Scientist: How does this minibinder sit on its target, the mitochondrial inner membrane protein Mpv17 from Dermanyssoidea?

Target: MAFVAKRYADLLRRHPWKTQLTTSGALMTTSDLICQNVIEKEKPYDPVRTARYFILGTCWVGPIIRKWYIFLDKKFPGQTKMEACKKVAVDQLIFAPPYLHGVLAFLSALEGKNVNTIVTRLREEGYKIVKAAWCYWPVSQLLNFYFIPLQYRFLYSSVIAVCWNVYFSWRANSCDPEIMLFPE

Starting binder: SLEEAIEKLFDLADDLGDKMDAAEEAELNGDDDVEEKEQAAFEAYQKLFTYAKKQMPILAKEMRKAQ

Predicted complex (target, then binder):
Amino acid sequence: MAFVAKRYADLLRRHPWKTQLTTSGALMTTSDLICQNVIEKEKPYDPVRTARYFILGTCWVGPIIRKWYIFLDKKFPGQTKMEACKKVAVDQLIFAPPYLHGVLAFLSALEGKNVNTIVTRLREEGYKIVKAAWCYWPVSQLLNFYFIPLQYRFLYSSVIAVCWNVYFSWRANSCDPEIMLFPE
Amino acid sequence: SLEEAIEKLFDLADDLGDKMDAAEEAELNGDDDVEEKEQAAFEAYQKLFTYAKKQMPILAKEMRKAQ
């Protein structure tokens, strides 16, 4: 563990963007693999879906969250209890709703859906995803912002997010009216 | 093919990461070419997203037909 953690810290220092985009892509891929092969065992494996989740991690999750955590640390410097609470409030009330709608929109665009279909999906599913996130994320983000130094906040949240992203992958792909809303 | 598409996606993602690191390093060093490197990173992002948006639906149709 210490050797792996030291190697990762060195990669973060030398190649901060490349390391974090790769981490995000790899963990999103892992979450979808778990979802497809453990949760949705009755369906055949779809490698194109896994590829879409890699792209989602590299192009949406990684860049946006990295820039967001850097911005939050500049806006609310320090790790006092008050600053951590402020970060969580802004993170969950202002950032998370549009970010999660963006996740759903980005994934729908990679599926080839037109704008009207994407807007309909956002209107019907977006608030449900945000409500689920508000049940899952606030405590873990408080611990993140209070205890974790800035350079590791993305890794911490990404590890916690594996279970979240298994849920998100399942919700986005299995029992959702998206098949009925977007018949192709 | 799926293998060719996956290889291309990895190449584009690798290029994106390299370009974003170059832009951040230039900004930290105060180099004059920060805006050029940020533009290169943005172009790398556009290449990756444009390729993915075109190719993923095509590959999904091909995979469904093959199954």

Colleague: Its first helix runs from the target's Pro47 past Phe54 to Trp17 and Lys18, while the second covers Val48, Ile55, Cys59 and Phe106. Every structure and binding change here comes from a prediction model, with nothing measured in the lab.

Scientist: Take L2F+L59R+M63L. Binder Leu2 and Met63 rest on the target's Pro47, and Leu59 on its Val48.

Colleague: The calculation favors this mutant, making it the running best. Phe2 spans target Pro47 and Val48, Leu63 meets Asp46 and Pro47, and Arg59 only grazes Val48. Broader coverage may help, though no single mutation can be credited.

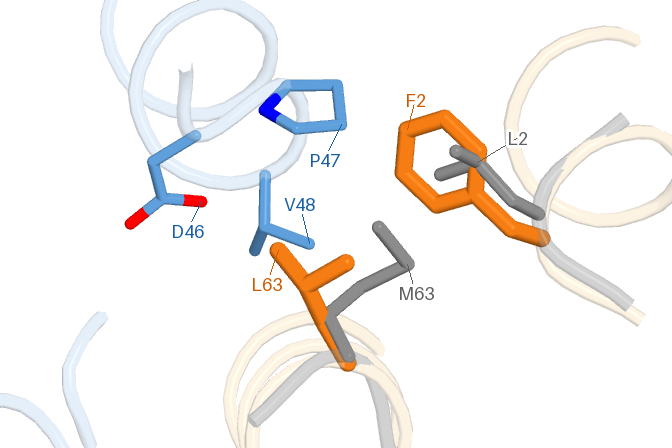
M63L and L2F near target Asp46, Pro47 and Val48, with old side chains gray, new ones orange and target residues blue. In every panel, a dashed line is a polar contact in that particular model; the text counts only contacts that most of the models share.

Scientist: What about D21V? Binder Asp21 touches target His15 and Trp17 and hydrogen-bonds to the backbone of Trp17 and Lys18.

Colleague: It is strongly disfavored, with no reliable placement of the binder. Valine cannot accept hydrogen bonds from backbone NH groups, so an anchor is probably lost.

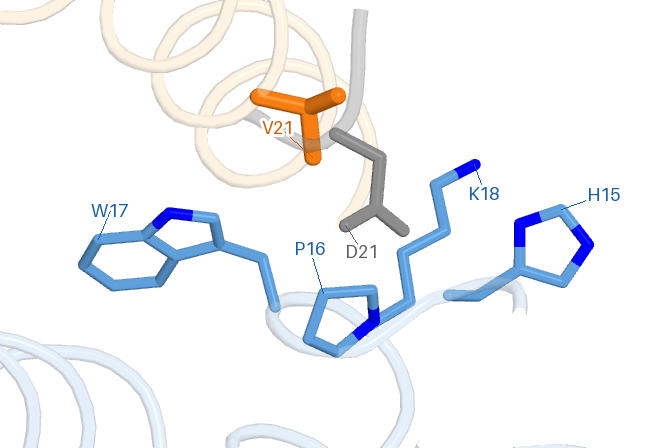
D21V beside target His15, Pro16, Trp17 and Lys18.

Scientist: And Y45H? The binder's Tyr45 lies against target Cys59 and hydrogen-bonds to its backbone.

Colleague: That is favored and joins the running best. Histidine keeps both interactions, while binder Ala13 gains target Thr58 and binder Met56 leaves Ala51. Perhaps a smaller hydrogen-bonding ring lets the helices settle better.

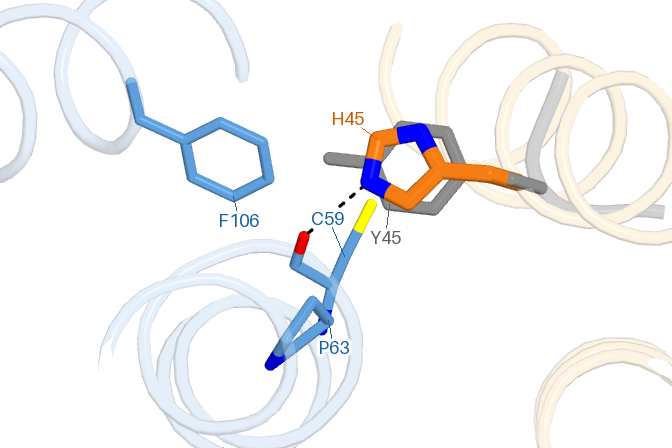
Y45H with target Cys59, Pro63 and Phe106.

Scientist: A60P changes a binder alanine that just brushes target Val48 and Arg52.

Colleague: The calculation disfavors it. Pro60 makes no lasting contact, and binder Met56 shifts from target Ile55 toward Ala51. Proline lacks the backbone NH a helix needs and may distort this one.

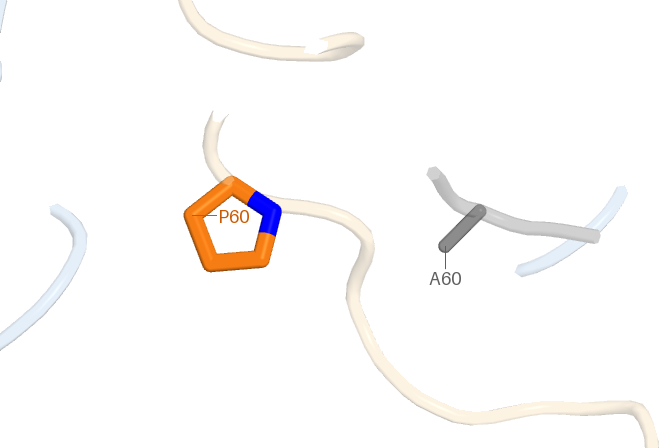
A60P, with the old binder laid onto the new pose and no target residue close enough to draw.

Scientist: What does D21I do, replacing the aspartate bonded to the target's Trp17 and Lys18 backbone?

Colleague: It is heavily disfavored, and the pose is uncertain. Extra hydrocarbon apparently cannot substitute for those hydrogen bonds.

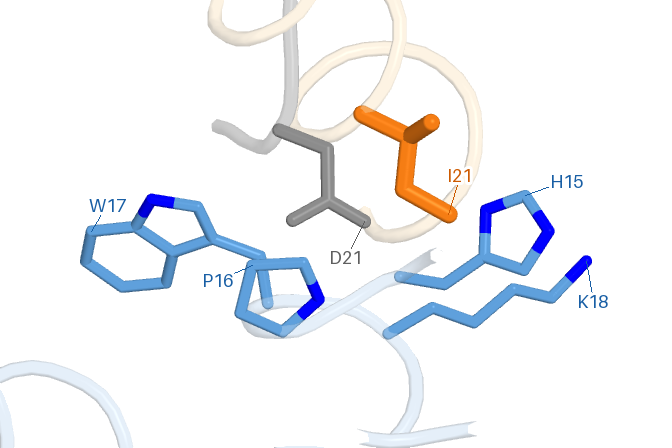
D21I beside target His15, Pro16, Trp17 and Lys18.

Scientist: Consider F49I+L63I+Q67L. Binder Phe49 contacts target Phe106, Leu63 covers Asp46 and Pro47, and Gln67 skims Pro44.

Colleague: This mutant is disfavored. Ile49 touches target Cys59 and Phe106, Ile63 moves to Val48, and Leu67 finds no steady partner. Reduced coverage of Asp46 and Pro47 could be the cost.

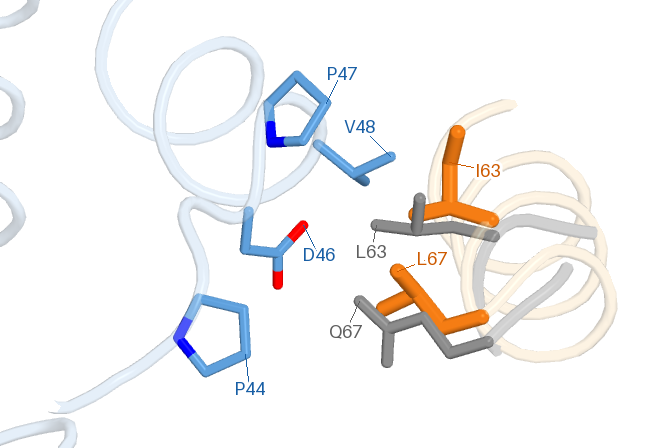
L63I and Q67L near target Pro44, Asp46, Pro47 and Val48.

Scientist: How about H45F, where the binder's histidine bonds to the backbone of target Cys59?

Colleague: The calculation disfavors it. Phenylalanine still touches Cys59 but cannot form the hydrogen bond that both tyrosine and histidine make, which likely explains the drop.

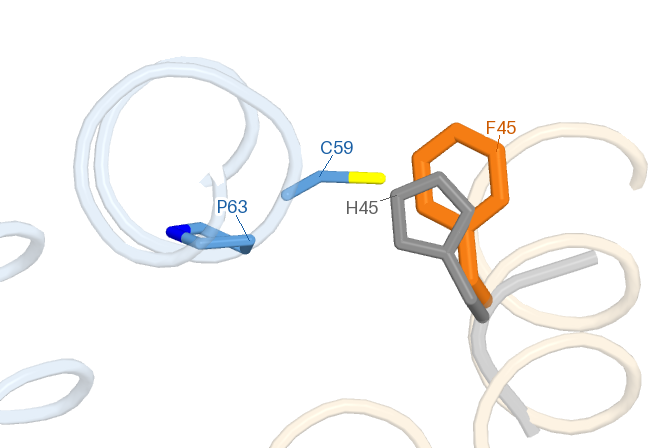
H45F with target Cys59 and Pro63.

Scientist: In F10Y+A52K+M56L, binder Phe10 starts against target Phe54, Ala52 against Ile55, and Met56 against Arg52 and Ile55.

Colleague: The combination is sharply disfavored and yields no trustworthy pose. A long, charged lysine may suit hydrophobic Ile55 poorly, but the mutations can't be separated.

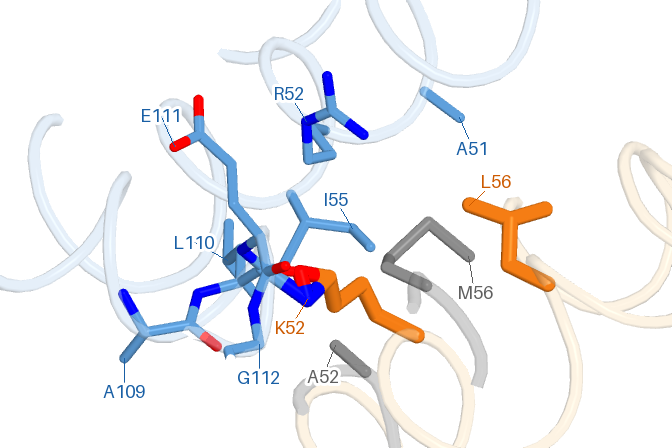
A52K and M56L near target Ala51, Arg52, Ile55 and Leu110.

Scientist: D18Q alters the binder aspartate that forms a salt bridge with target Lys18.

Colleague: The calculation is essentially indifferent, and the running best keeps aspartate. Gln18 hardly reaches the lysine, so that bridge seems dispensable, perhaps because binder Asp14 also pairs with it.

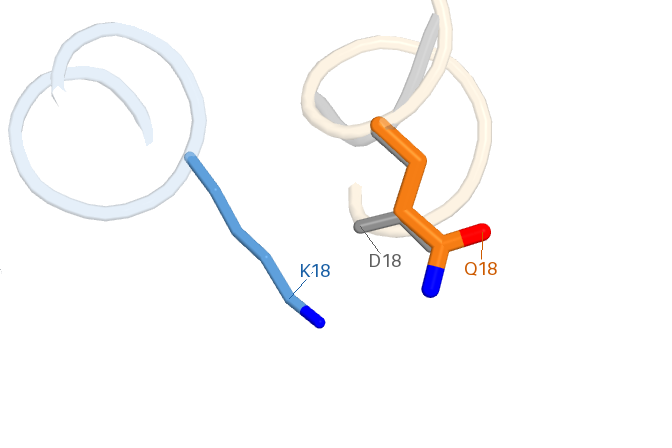
D18Q beside target Lys18.

Scientist: What of F2M+A13W+D21W? Binder Phe2 covers target Pro47, Val48 and Ala51, Ala13 meets Phe54 and Thr58, and Asp21 holds the backbone at Trp17 and Lys18.

Colleague: It is disfavored by a wide margin. Met2 disengages, Trp13 hydrogen-bonds to target Thr58, and Trp21 lies on Pro16 and Trp17 without the backbone bonds. Binder Leu9, Phe10 and Leu16 lose their packing, suggesting the added bulk unseats the first helix.

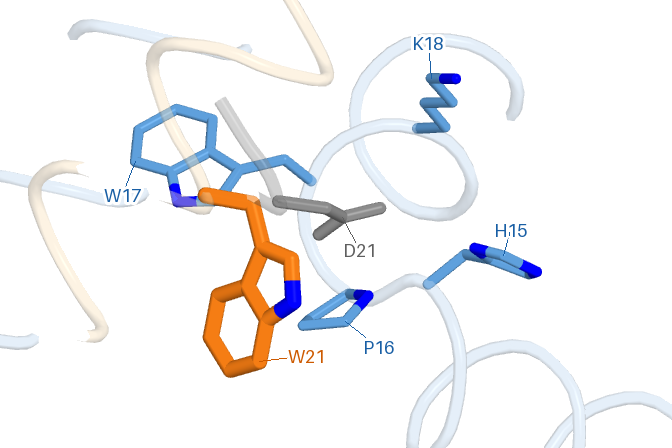
D21W beside target His15, Pro16, Trp17 and Lys18.

Scientist: Then E24D+A52F+R59Q. Binder Glu24 hydrogen-bonds to target Trp17 and pairs with Arg66, Ala52 touches Ile55, and Arg59 touches Val48.

Colleague: The calculation strongly disfavors this. Asp24 keeps its partners and Gln59 loses contact. Phe52 spreads over target Ala51, Arg52, Ile55 and Leu110, possibly crowding out binder Met56, which leaves Arg52 and Ile55.

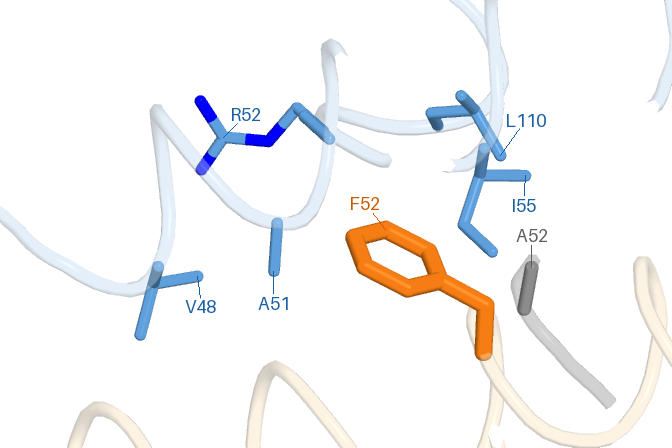
A52F among target Val48, Ala51, Arg52, Ile55 and Leu110.

Scientist: And D21E, lengthening the binder acid that bonds to the target's Trp17 and Lys18 backbone?

Colleague: It is disfavored, though less than valine or isoleucine. Glu21 keeps the backbone bonds and adds one to target His15, so the contacts don't explain the decline. Aspartate's shorter reach may simply fit better.

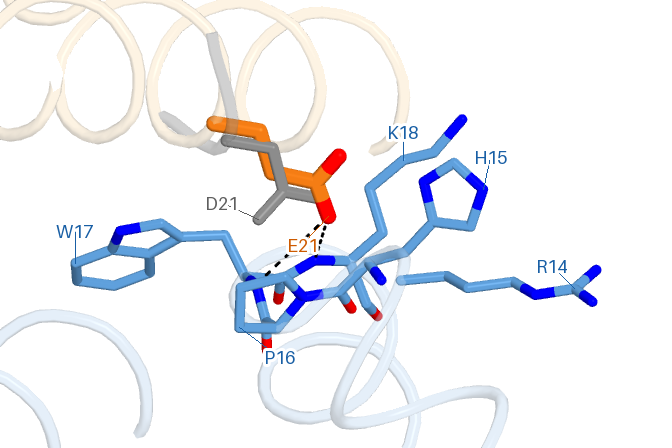
D21E near target Arg14, His15, Pro16, Trp17 and Lys18.

Scientist: Take L9F+E24D+A60M. Binder Leu9 rests on target Ile55, Glu24 engages Trp17 and Arg66, and Ala60 lightly touches Val48 and Arg52.

Colleague: That mutant is heavily disfavored. Asp24 keeps its polar bonds but stops packing against Trp17. Phe9 and Met60 reach more of the target, yet binder Phe2 leaves Pro47 and Val48, so the larger side chains may prop that end away.

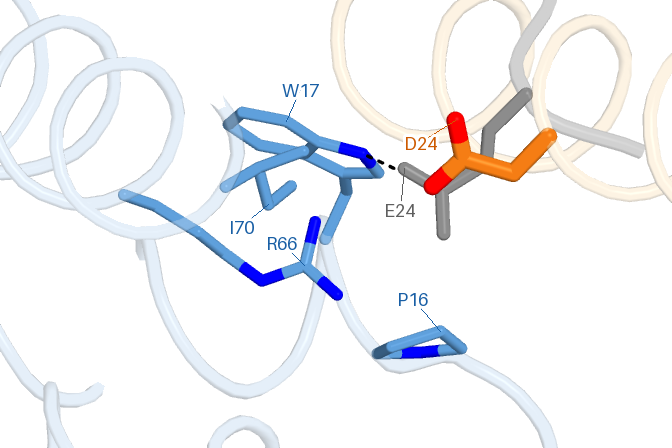
E24D with target Pro16, Trp17, Arg66 and Ile70.

Scientist: What happens with F2L+G17Y+L63K? Binder Phe2 and Leu63 share target Pro47, and Gly17 sits in faint contact with Trp17, Lys18 and Leu21.

Colleague: It is strongly disfavored, and the pose shifts. Leu2 keeps only Pro47, which Lys63 abandons. Tyr17 hydrogen-bonds to target Thr58, but binder Ala13 and Leu16 lose their packing, as if the ring wedges the helix outward.

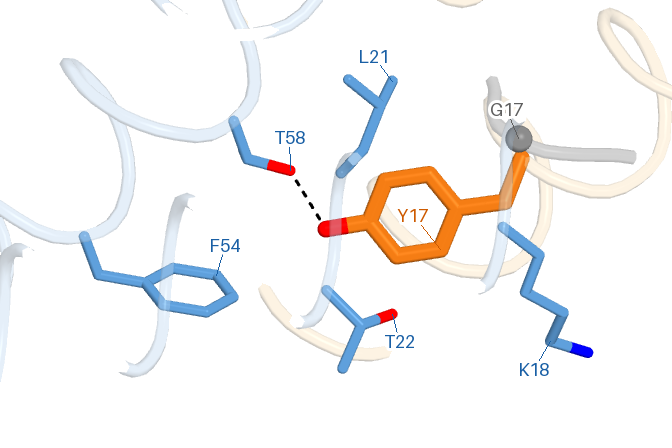
G17Y among target Lys18, Leu21, Thr22, Phe54 and Thr58.

Scientist: Consider L48Y+A60V+L63Y. Binder Leu48 touches target Cys59, Ala60 grazes Val48 and Arg52, and Leu63 lies on Asp46 and Pro47.

Colleague: The calculation favors it, and all three mutations enter the running best. Tyr48 packs against target Ile55, Thr58 and Cys59 and hydrogen-bonds to Thr58, while Val60 meets Arg52. Tyr63 covers Asp46 through Val48 and bonds to the backbone of the target's Tyr45. Combining packing with hydrogen bonds plausibly helps, though individual contributions are unknown.

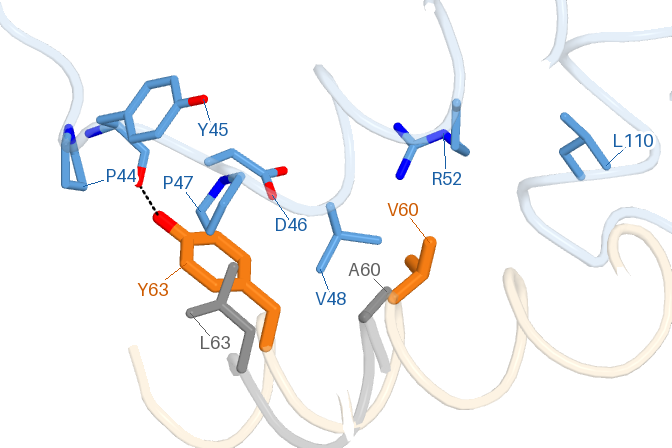
L63Y and A60V near target Tyr45, Asp46, Pro47, Val48 and Arg52.

Scientist: How does G17E+H45Y+M56I fare? Binder Gly17 skims target Lys18 and Leu21, His45 bonds to Cys59, and Met56 contacts Arg52, Ile55 and Leu110.

Colleague: It is disfavored. Tyr45 and Ile56 keep those partners, and Glu17 hydrogen-bonds to target Thr22, but binder Ala13, Leu16 and Asp18 lose packing. Crowding at 17 may contribute, as may undoing the favored histidine.

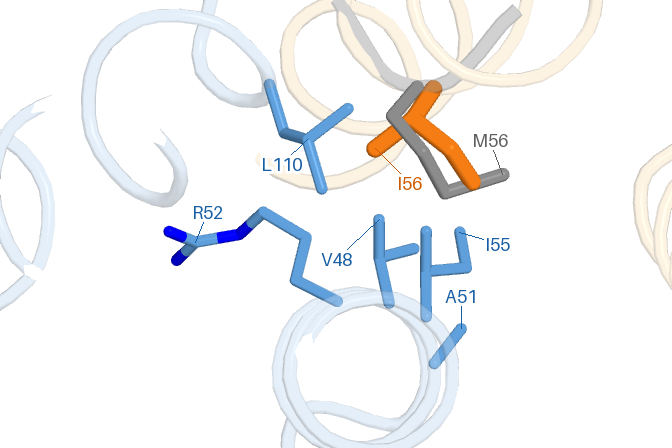
M56I among target Val48, Ala51, Arg52, Ile55 and Leu110.

Scientist: And G17L+M20N+R59N? Binder Gly17 lies close to target Lys18 and Leu21, Met20 on Trp17, and Arg59 on Val48.

Colleague: The calculation disfavors it sharply. Both asparagines keep their partners and Leu17 presses on Lys18 and Leu21, yet binder Ala13, Leu16 and Asp18 again lose packing. That pattern suggests little room at 17, although it never changes alone.

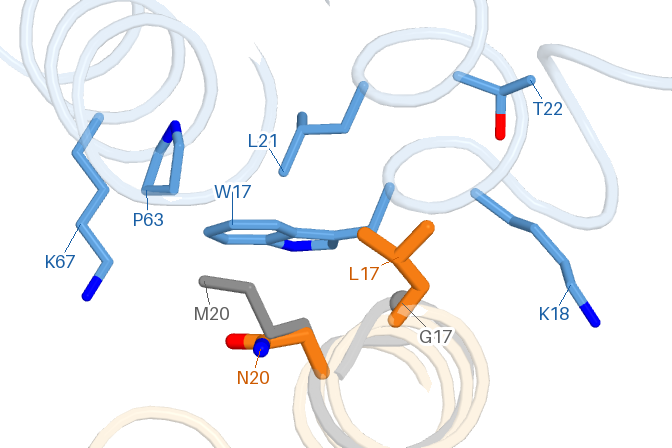
G17L and M20N near target Trp17, Lys18, Leu21, Thr22, Pro63 and Lys67.

Scientist: Which design comes out best overall?

Colleague: The one carrying L2F+Y45H+L48Y+L59R+A60V+M63Y relative to the start. The calculation strongly favors it over that design and models its interface confidently.

Final binder: SFEEAIEKLFDLADDLGDKMDAAEEAELNGDDDVEEKEQAAFEAHQKYFTYAKKQMPIRVKEYRKAQ

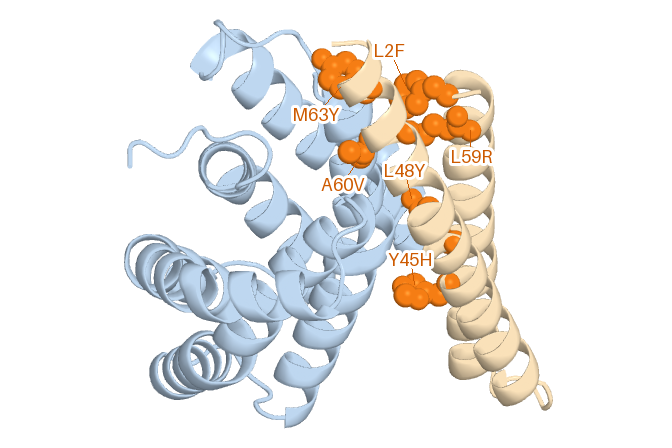
The final complex, with the target pale blue, the binder pale orange and side chains that differ from the start as orange spheres.

Scientist: So what does this target want from a binder?

Colleague: The predictions most clearly favor aspartate at binder position 21, bonded to the target's Trp17 and Lys18 backbone, and histidine at 45, bonded to the Cys59 backbone. With less certainty, since they arrive in groups, they favor Phe2 and Tyr63 around target Pro47, Tyr48 against Thr58, and Val60 beside Arg52. Binder Leu9, Phe10 and Met56 provide hydrophobic packing on target Phe54 and Ile55, and Glu24 meets Trp17 and Arg66, while the charge at binder 18 appears optional.

They weigh against nonpolar replacements at binder 21 or 45, proline at 60 and, more tentatively, large side chains at 13, 17 and 52. New contacts tend to be disfavored when they displace the packing already there.